Reading the interface between a minibinder and a DUF1638 protein

The surface this binder covers combines a stretch of methionines and aromatic side chains with a glycine-rich loop and several acidic residues. It belongs to a DUF1638 domain-containing protein from Alphaproteobacteria, and the binder is a 68-residue design with three helices.

Target sequence: MTRSQTVKTGDVKTGDARTGDVKTGDARTGDVKTGDIKTGDYTPGGLTLLACGALAHEILAITSQFPDGMVDLTCLPASWHNHPEKIVPGLARKVASLRRKGRQIAVIYGDCGTGGEIDAFLEREGLTRIPGPHCYEMFLGTAEFDAEMEDQIGTFFLTDYMVRHFERIVMQGMGLRAYPQLRDMYFGNYTRALYIAQTDDEGLRQKARRAADELGLTYDYRFTGYGAFPDFVADAITASTSQTSQQKQRR

Starting binder: MEIREVDDELVRKLMDELLEALGERIERKLRENGLEEILDEVKKYVKSSRYLHSQFIPYIRYILKKLR

In silico complex, binder last:
Amino acid sequence: MTRSQTVKTGDVKTGDARTGDVKTGDARTGDVKTGDIKTGDYTPGGLTLLACGALAHEILAITSQFPDGMVDLTCLPASWHNHPEKIVPGLARKVASLRRKGRQIAVIYGDCGTGGEIDAFLEREGLTRIPGPHCYEMFLGTAEFDAEMEDQIGTFFLTDYMVRHFERIVMQGMGLRAYPQLRDMYFGNYTRALYIAQTDDEGLRQKARRAADELGLTYDYRFTGYGAFPDFVADAITASTSQTSQQKQRR
Amino acid sequence: MEIREVDDELVRKLMDELLEALGERIERKLRENGLEEILDEVKKYVKSSRYLHSQFIPYIRYILKKLR
Repeated sequence: MTRSQTVKTGDVKTGDARTGDVKTGDARTGDVKTGDIKTGDYTPGGLTLLACGALAHEILAITSQFPDGMVDLTCLPASWHNHPEKIVPGLARKVASLRRKGRQIAVIYGDCGTGGEIDAFLEREGLTRIPGPHCYEMFLGTAEFDAEMEDQIGTFFLTDYMVRHFERIVMQGMGLRAYPQLRDMYFGNYTRALYIAQTDDEGLRQKARRAADELGLTYDYRFTGYGAFPDFVADAITASTSQTSQQKQRR
Repeated sequence: MEIREVDDELVRKLMDELLEALGERIERKLRENGLEEILDEVKKYVKSSRYLHSQFIPYIRYILKKLR
């Protein structure tokens, strides 16, 4: 059974905050707004995935393959990758809110530059997260990621998210449109851009090649699909259904 | 085999040091090329750039895995 609301990528705004329709996220960066991505109901005992907004499109594609109400997604702003001190407080607020609604929680974050603070928080709260240090390795797999780095350490990484938002985040956000001379100061030690693609989309491939050209880098492409993410989601759903039938209470 | 596992606190510390070093290098290059008038604005771009944090983590982890 498929329902169209489970793949509403339209809930992920393209970053036009001037429309006045949202209250979370940074529209200039194209962040997915927290709380705007709601695919399920608030049935107690159901599973919510708590993730970085940079992964919203990928996670929604995965969750659309499950019956309605079995799993939903809540995101925190993707821009917090540059402000890792915000991540744990944001996780704490969202975890508290979801627990008040009786939701089970699985987390889709790497360490994200928090210096281990995400894992310390999750241990305190009895929560689990997707294994792996960062999304590039989660998509490629460890052996393939290590091989790509050994081949060319001067690699600038792109994902579907970074390709979609390249102009806003990189060209505008690093000042490269205002000051083109900054390009070689930022990227002079890089040799290539590697597009790690979650989807097999010609438009994104063309955008990624143009991004490499803008940076003066050679272009490499690796289609991975969703990497480790589908198995993690399936496992989290399985664990949540095993826990829903019985809850132990201790005094 | 100097490091048996990658320490996340060390990764964060090195990430911060690399970002600071990049900013200092860019500042020096702007001065060397007579572009001091844009230095204050460029410093804002460097400090607020979100992409740098995400790009440093894979490099730092890879390097730490290769150290002896």

All structures and binding effects here come from evaluating computer-generated interfaces, and none is measured. Each variant is compared with its parent, the best design up to that point.

Consider L35V/Y45F/Y62Q. The binder's Leu35 rests on the target's Gln181, Tyr45 lies over Gly173, Met174, Gly175 and Tyr179, and Tyr62 meets Met149, Glu150 and Ile153. Would these mutations hurt how the binder sticks? Yes, they are predicted to hurt badly, and the starting design remains the parent. The variant cannot be placed reliably on the target, so there are no new contacts to read. Losing the ring at position 62 may remove useful nonpolar packing, but the three mutations cannot be separated.

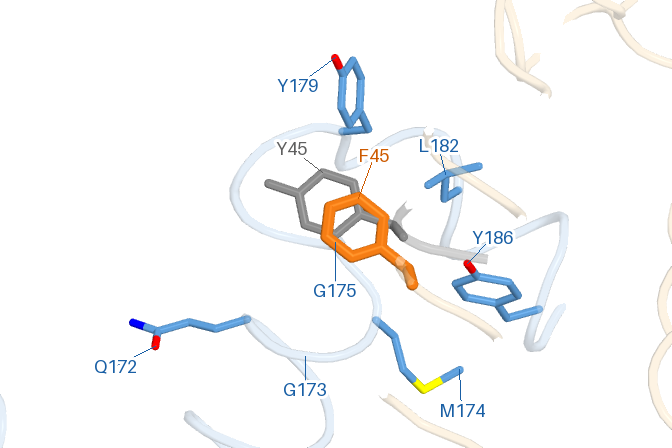
Y45F near the target's Met174, Gly175 and Tyr179, with the old side chain gray, the new one orange and target residues blue. Throughout, dashed lines are the polar contacts of just the one model drawn; the discussion ignores those that don't recur across predictions.

In E9K/L52I, the binder's Glu9 only grazes the target's Gly115, and Leu52 has no consistent partner. Is this variant predicted to be the better binder? Yes, and it becomes the parent. Lys9 stays at the margin, while Ile52 settles against the target's Phe156, Met162, Ile169, Val170 and Met174. Isoleucine branches closer to the backbone than leucine, and that shape probably suits this greasy patch, though the charge reversal at position 9 could also contribute.

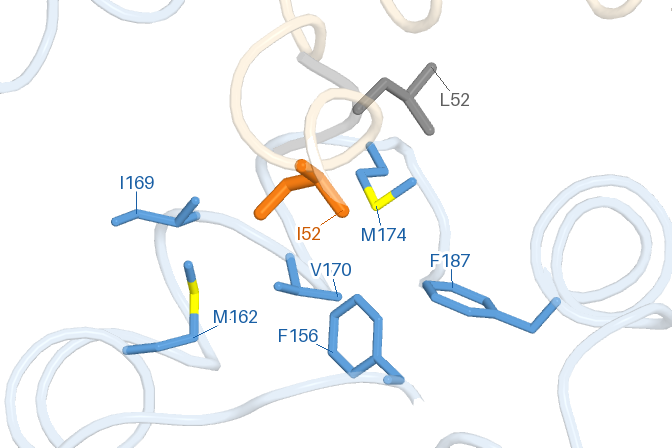
L52I with the target's Phe156, Met162, Ile169, Val170 and Met174.

Next comes Y45L/S49K/K65P. The binder's Tyr45 covers the target from Gly173 to Gly175 along with Tyr179, Ser49 touches Met174, and Lys65 forms a salt bridge with Asp146. Is complex formation favoured or disfavoured? Strongly disfavoured, by prediction, so the parent stays. Leu45 keeps only Met174, Lys49 just brushes Asn82, and Pro65 loses the salt bridge. Proline lacks the backbone hydrogen that a helix needs, so it may distort the third helix, although the other mutations could share the blame.

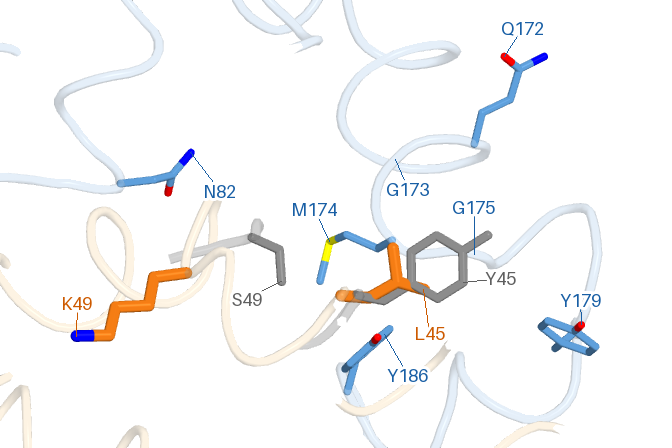
Y45L/S49K near the target's Asn82, Met174 and Tyr179.

R50Y/Y51A/P58A alters the third helix. The binder's Arg50 contacts the target's Asn82 and Pro84, Tyr51 lies against His81, Tyr161 and Met162, and Pro58 meets His134, Tyr136 and Phe145. Would this hurt binding? No, it should help, actually, and all three mutations are carried forward. Tyr50 takes over the partners of Tyr51 and also reaches Ala54, Ala78 and Ile169, while Ala51 makes only light contact. Ala58 keeps His134 and Tyr136. The ring may fit better from its new position, and removing a proline may steady the helix.

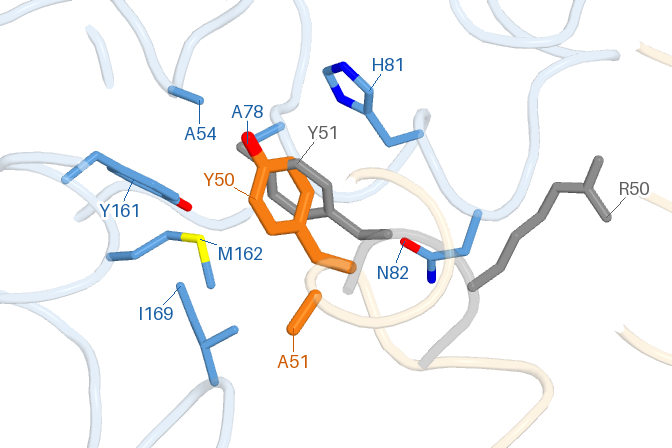
R50Y/Y51A, with the old binder laid onto the new pose, beside the target's Ala54, His81, Tyr161 and Met162.

Take I3Y/Y62F. The binder's Ile3 has no regular contact, while Tyr62 lies on the target's Phe145, Asp146, Met149 and Ile153 and hydrogen-bonds to the Glu150 backbone. Is this predicted to be the better binder? No, it is predicted comparable, and the parent is kept. Tyr3 finds no partner either, and Phe62 keeps the same neighbours without the hydrogen bond. The ring therefore seems to matter more than its hydroxyl.

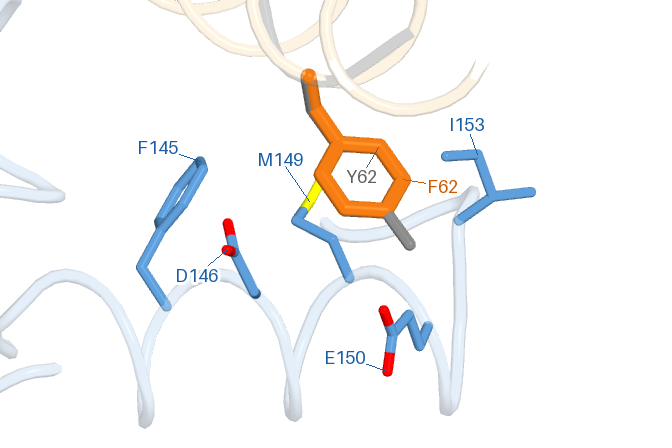
Y62F among the target's Phe145, Asp146, Met149, Glu150 and Ile153.

With R12H/S49V, the binder's Arg12 starts out against the target's Gly115, and Ser49 skims Asn82 and Met174. Do these mutations favour or disfavour the complex? They are predicted to disfavour it, and neither is kept. His12 gains a hydrogen bond to the Gly113 backbone and Val49 leans on Met174, but the binder's Tyr50 loses Ala54 and Tyr161. Valine may constrain the loop leading into Tyr50, or arginine's charge may be missed on this acidic surface.

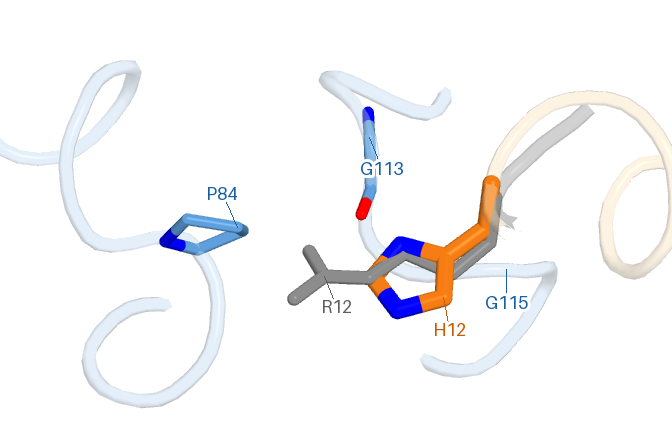
R12H near the target's Pro84, Gly113 and Gly115.

Now try D8N/I26L. The binder's Asp8 touches the target's Asp111, Gly115 and Gly116, with its negative charge close to both Asp111 and Asp119. Ile26 rests on Met185 and Tyr186. Would the pair weaken binding? No, likely no real effect is the prediction, so the parent stands. Asn8 removes the like-charge pairing and stays on the glycines, and Leu26 keeps the same partners. The apparent repulsion may cost little, perhaps because water screens it.

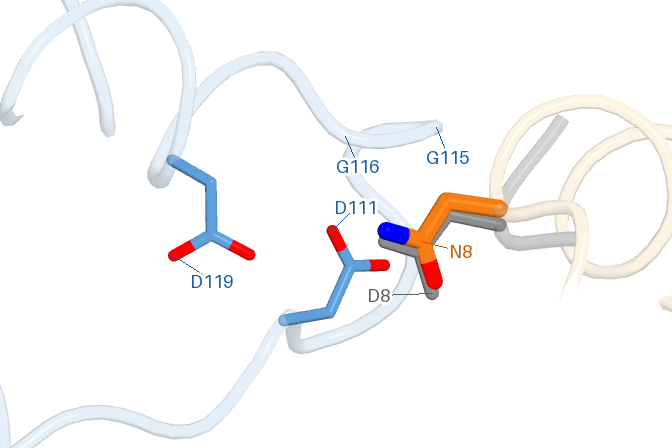
D8N beside the target's Asp111, Gly115, Gly116 and Asp119.

D8Q/S54Y changes that same aspartate beside the glycine loop, together with the binder's Ser54, which hydrogen-bonds to the target's Tyr136. Is this variant expected to bind better? No, it is predicted worse and is dropped. Gln8 hydrogen-bonds to Asp119. Tyr54 spreads over His81, His134, Cys135 and Tyr136, trading the bond to Tyr136 for one to the Cys135 backbone. A large ring may crowd a site suited to serine, though Gln8 cannot be ruled out. Extra contacts need not mean a better fit.

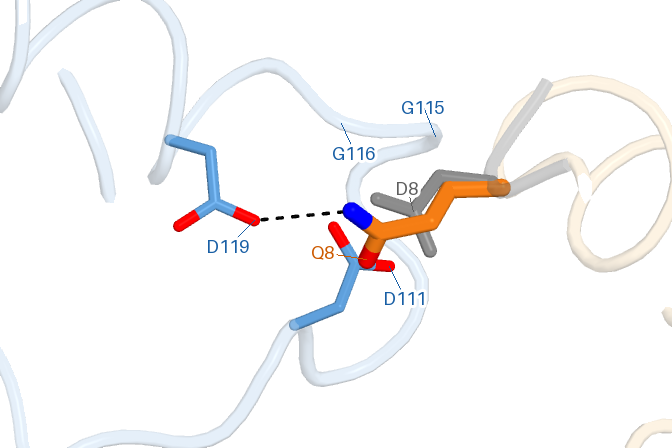
D8Q beside the target's Asp111, Gly115, Gly116 and Asp119.

In D8Y/K29Q/H53R, the binder's Asp8 again starts near the target's Asp111 and Asp119, Lys29 lies on Met185, and His53 touches Asn82 and hydrogen-bonds to the His81 backbone. Is complex formation favoured or disfavoured? Neither; the computed outcome is about level, and the parent continues. Tyr8 reaches Pro133 and hydrogen-bonds to Arg129, Gln29 stays on Met185, and Arg53 retains only a glancing contact with His81. Gains and losses may cancel, or each may be small.

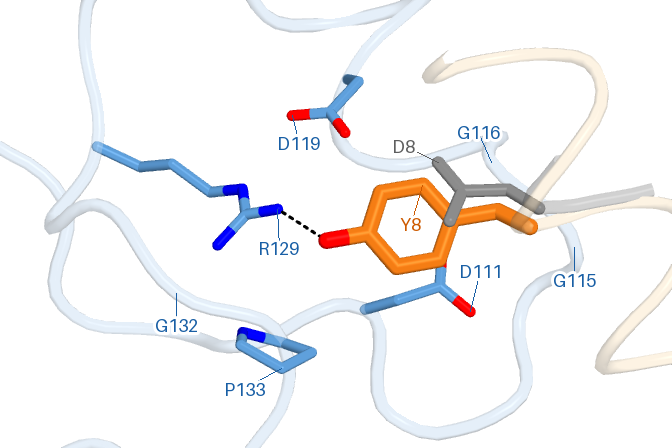
D8Y with the target's Asp111, Asp119, Arg129 and Pro133.

Y45S/K65S shortens two binder side chains. Tyr45 covers the target's Met174, Gly175 and Tyr179, and Lys65 forms salt bridges with Glu137 and Asp146. Would this hurt how the binder sticks? No, little change is predicted, and the parent is retained. Ser45 hydrogen-bonds to the Gly173 backbone. Ser65 loses touch with the target, but the binder's Lys66 now pairs with Asp146. These replacements may compensate, which suggests that neither original side chain is essential.

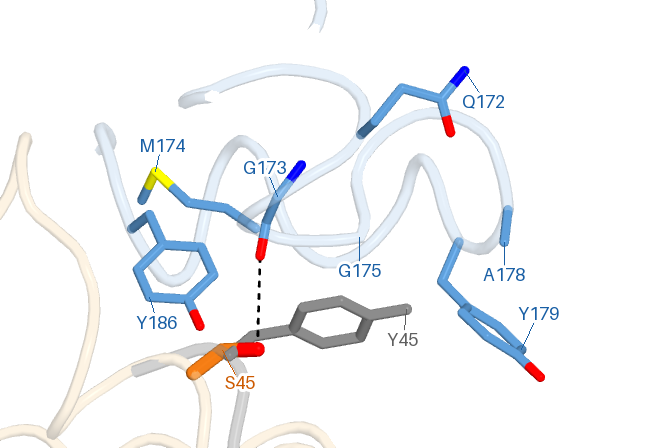
Y45S near the target's Gly173, Met174, Gly175 and Tyr179.

Turn to E41Y/F56V. The binder's Glu41 lies against the target's Tyr179 and hydrogen-bonds to it, while Phe56 hardly reaches Tyr190. Is this the better binder by prediction? No, it is predicted worse, so it is set aside. Tyr41 meets Gly175 instead, Val56 has no lasting contact, and the binder's Tyr45 also leaves Tyr179. Glu41 lost its hold on Tyr179 in the previous variant with no net penalty, so that loss is an incomplete explanation. Phe56 might support the binder's own fold.

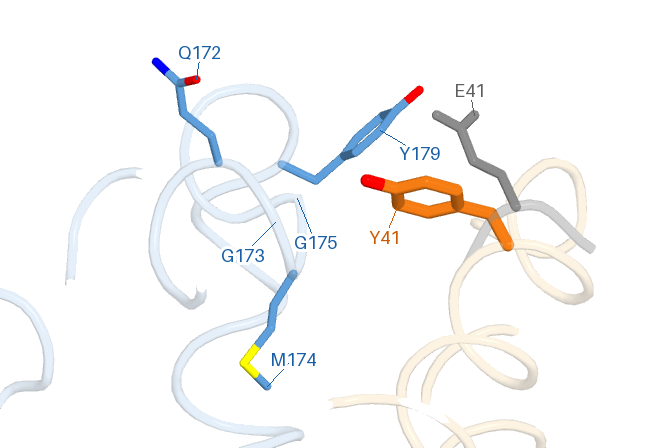
E41Y near the target's Gly175 and Tyr179.

E5R/D8Y changes the binder's Glu5, which has no steady partner, and Asp8, which sits on the target's Asp111, Gly115 and Gly116. Is the complex favoured or disfavoured? Disfavoured in the model, leaving the parent in place. Arg5 touches Ala120, and Tyr8 reaches Pro133, this time without bonding to Arg129. Tyr8 was tolerated in other company, so suspicion falls on Arg5, but the contacts offer no clear cause.

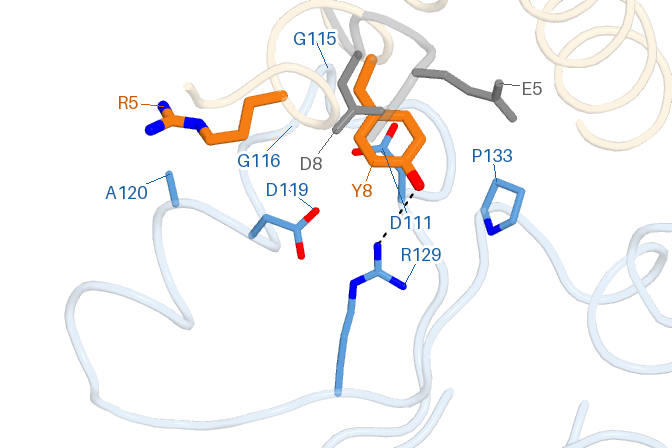
E5R/D8Y near the target's Asp111, Ala120, Arg129 and Pro133.

In D8Y/K9E/Q55N, the binder's Asp8 begins on the glycine loop and Lys9 grazes the target's Gly115. Gln55 lies against Tyr136, Phe156 and Phe157, hydrogen-bonding to Tyr136 and the Phe157 backbone. Would these mutations hurt? No, predicted binding is much the same, and the parent stays. Tyr8 bonds to Arg129, Glu9 remains marginal, and Asn55 preserves the hydrogen bonds with a shorter side chain. Restoring Glu9 brings no evident penalty here, which hints that Ile52 drove the earlier gain.

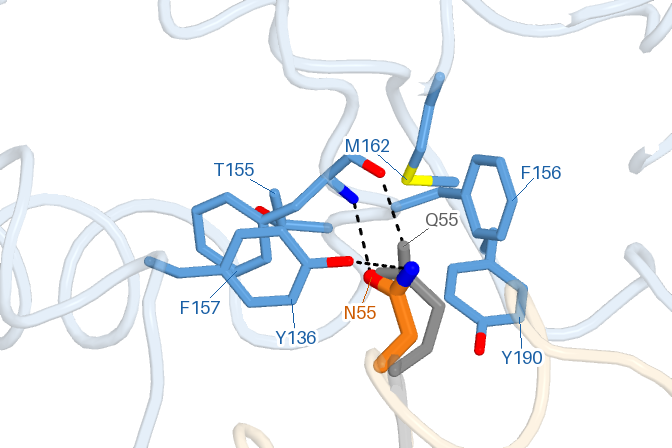
Q55N beside the target's Tyr136, Phe156 and Phe157.

Now take K29Q/Q55N, where the binder's Lys29 rests on the target's Met185 and Gln55 bridges Tyr136 and the Phe157 backbone. Is this variant predicted to be the better binder? Yes, and it becomes the parent. Gln29 keeps Met185 and Asn55 keeps its hydrogen bonds, while the binder's Ala51 and Ala58 now pack against Phe156 and Phe145. The shorter amide may let the helix sit closer. Those alanine contacts also appeared in the previous variant, however, so they cannot fully explain the gain, and neither mutation earns sole credit.

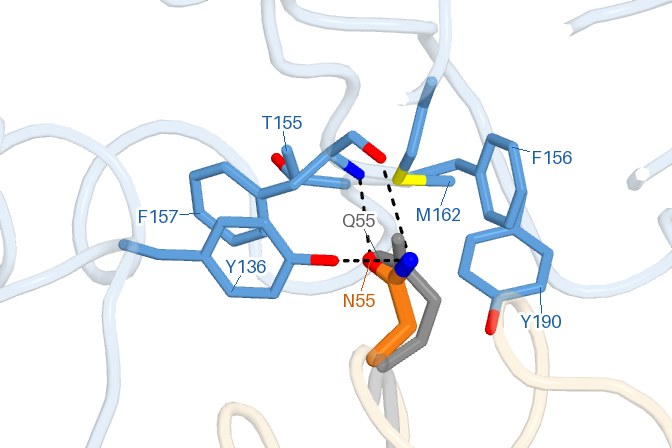
Q55N with the target's Tyr136, Thr155, Phe156 and Phe157.

Y45R/K65R changes the binder's Tyr45, lying over the target's Gly173 to Gly175 and Tyr179, and Lys65, paired with Glu137 and Asp146. Is complex formation favoured or disfavoured? Neither; it is predicted to be essentially unaffected, and the parent is kept. Arg45 hydrogen-bonds to the backbones of Gln172 and Gly173, perhaps offsetting lost contact with Tyr179. Arg65 keeps the salt bridges, as expected when one positive side chain replaces another.

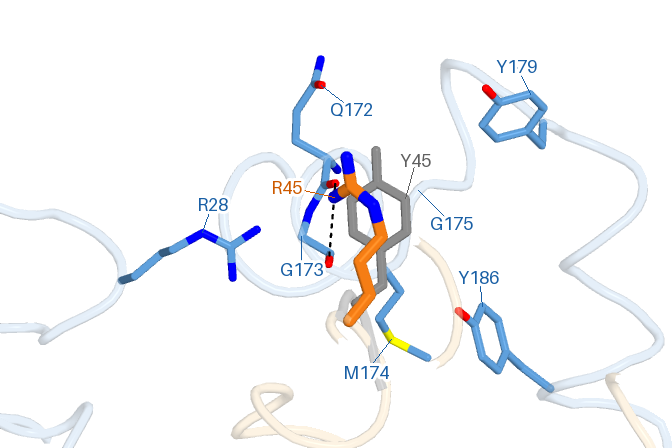
Y45R near the target's Gln172, Gly173, Met174 and Tyr179.

The best design overall is the parent produced by K29Q/Q55N. It carries E9K/K29Q/R50Y/Y51A/L52I/Q55N/P58A, has a confidently modelled interface, and is predicted to bind far better than the starting design.

Final binder: MEIREVDDKLVRKLMDELLEALGERIERQLRENGLEEILDEVKKYVKSSYAIHSNFIAYIRYILKKLR

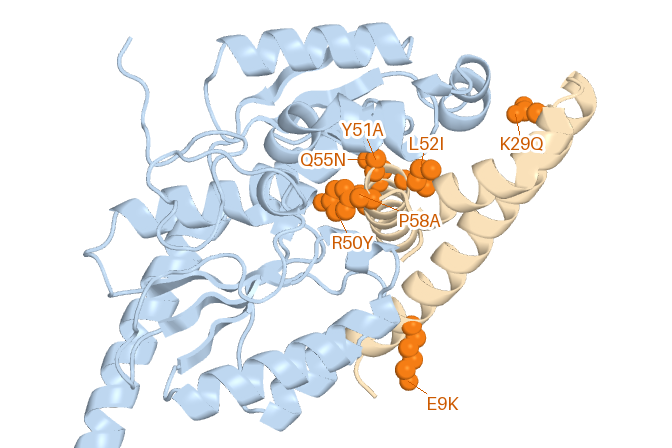
The whole final complex, with the target pale blue, the binder pale orange and the side chains that differ from the start as orange spheres.

What does this target want from a binder? The predictions favour a closely fitted third helix. Tyr50 supplies a ring against the target's His81, Tyr161 and Met162, and Ile52 supplies a branched nonpolar side chain against Met174 and Tyr186. Alanines suit positions 51 and 58, while the small polar Ser54 and Asn55 bond to Tyr136, with Asn55 also holding the Phe157 backbone. An aromatic ring at position 62 covers Phe145, Met149 and Ile153.

Around this core, the favoured design keeps the binder's Arg12 near the target's Glu117, and Ile26, Gln29 and Leu30 against Met185. Positions 8, 45 and 65 accept several side chains, and removing the negative charge at position 8 brings no predicted gain in the combinations tried. The predictions argue against proline in the third helix, bulk at position 54, larger residues at position 49, and losing the ring at 56 or 62. Each of these warnings is tentative, because it comes from mutations tested together.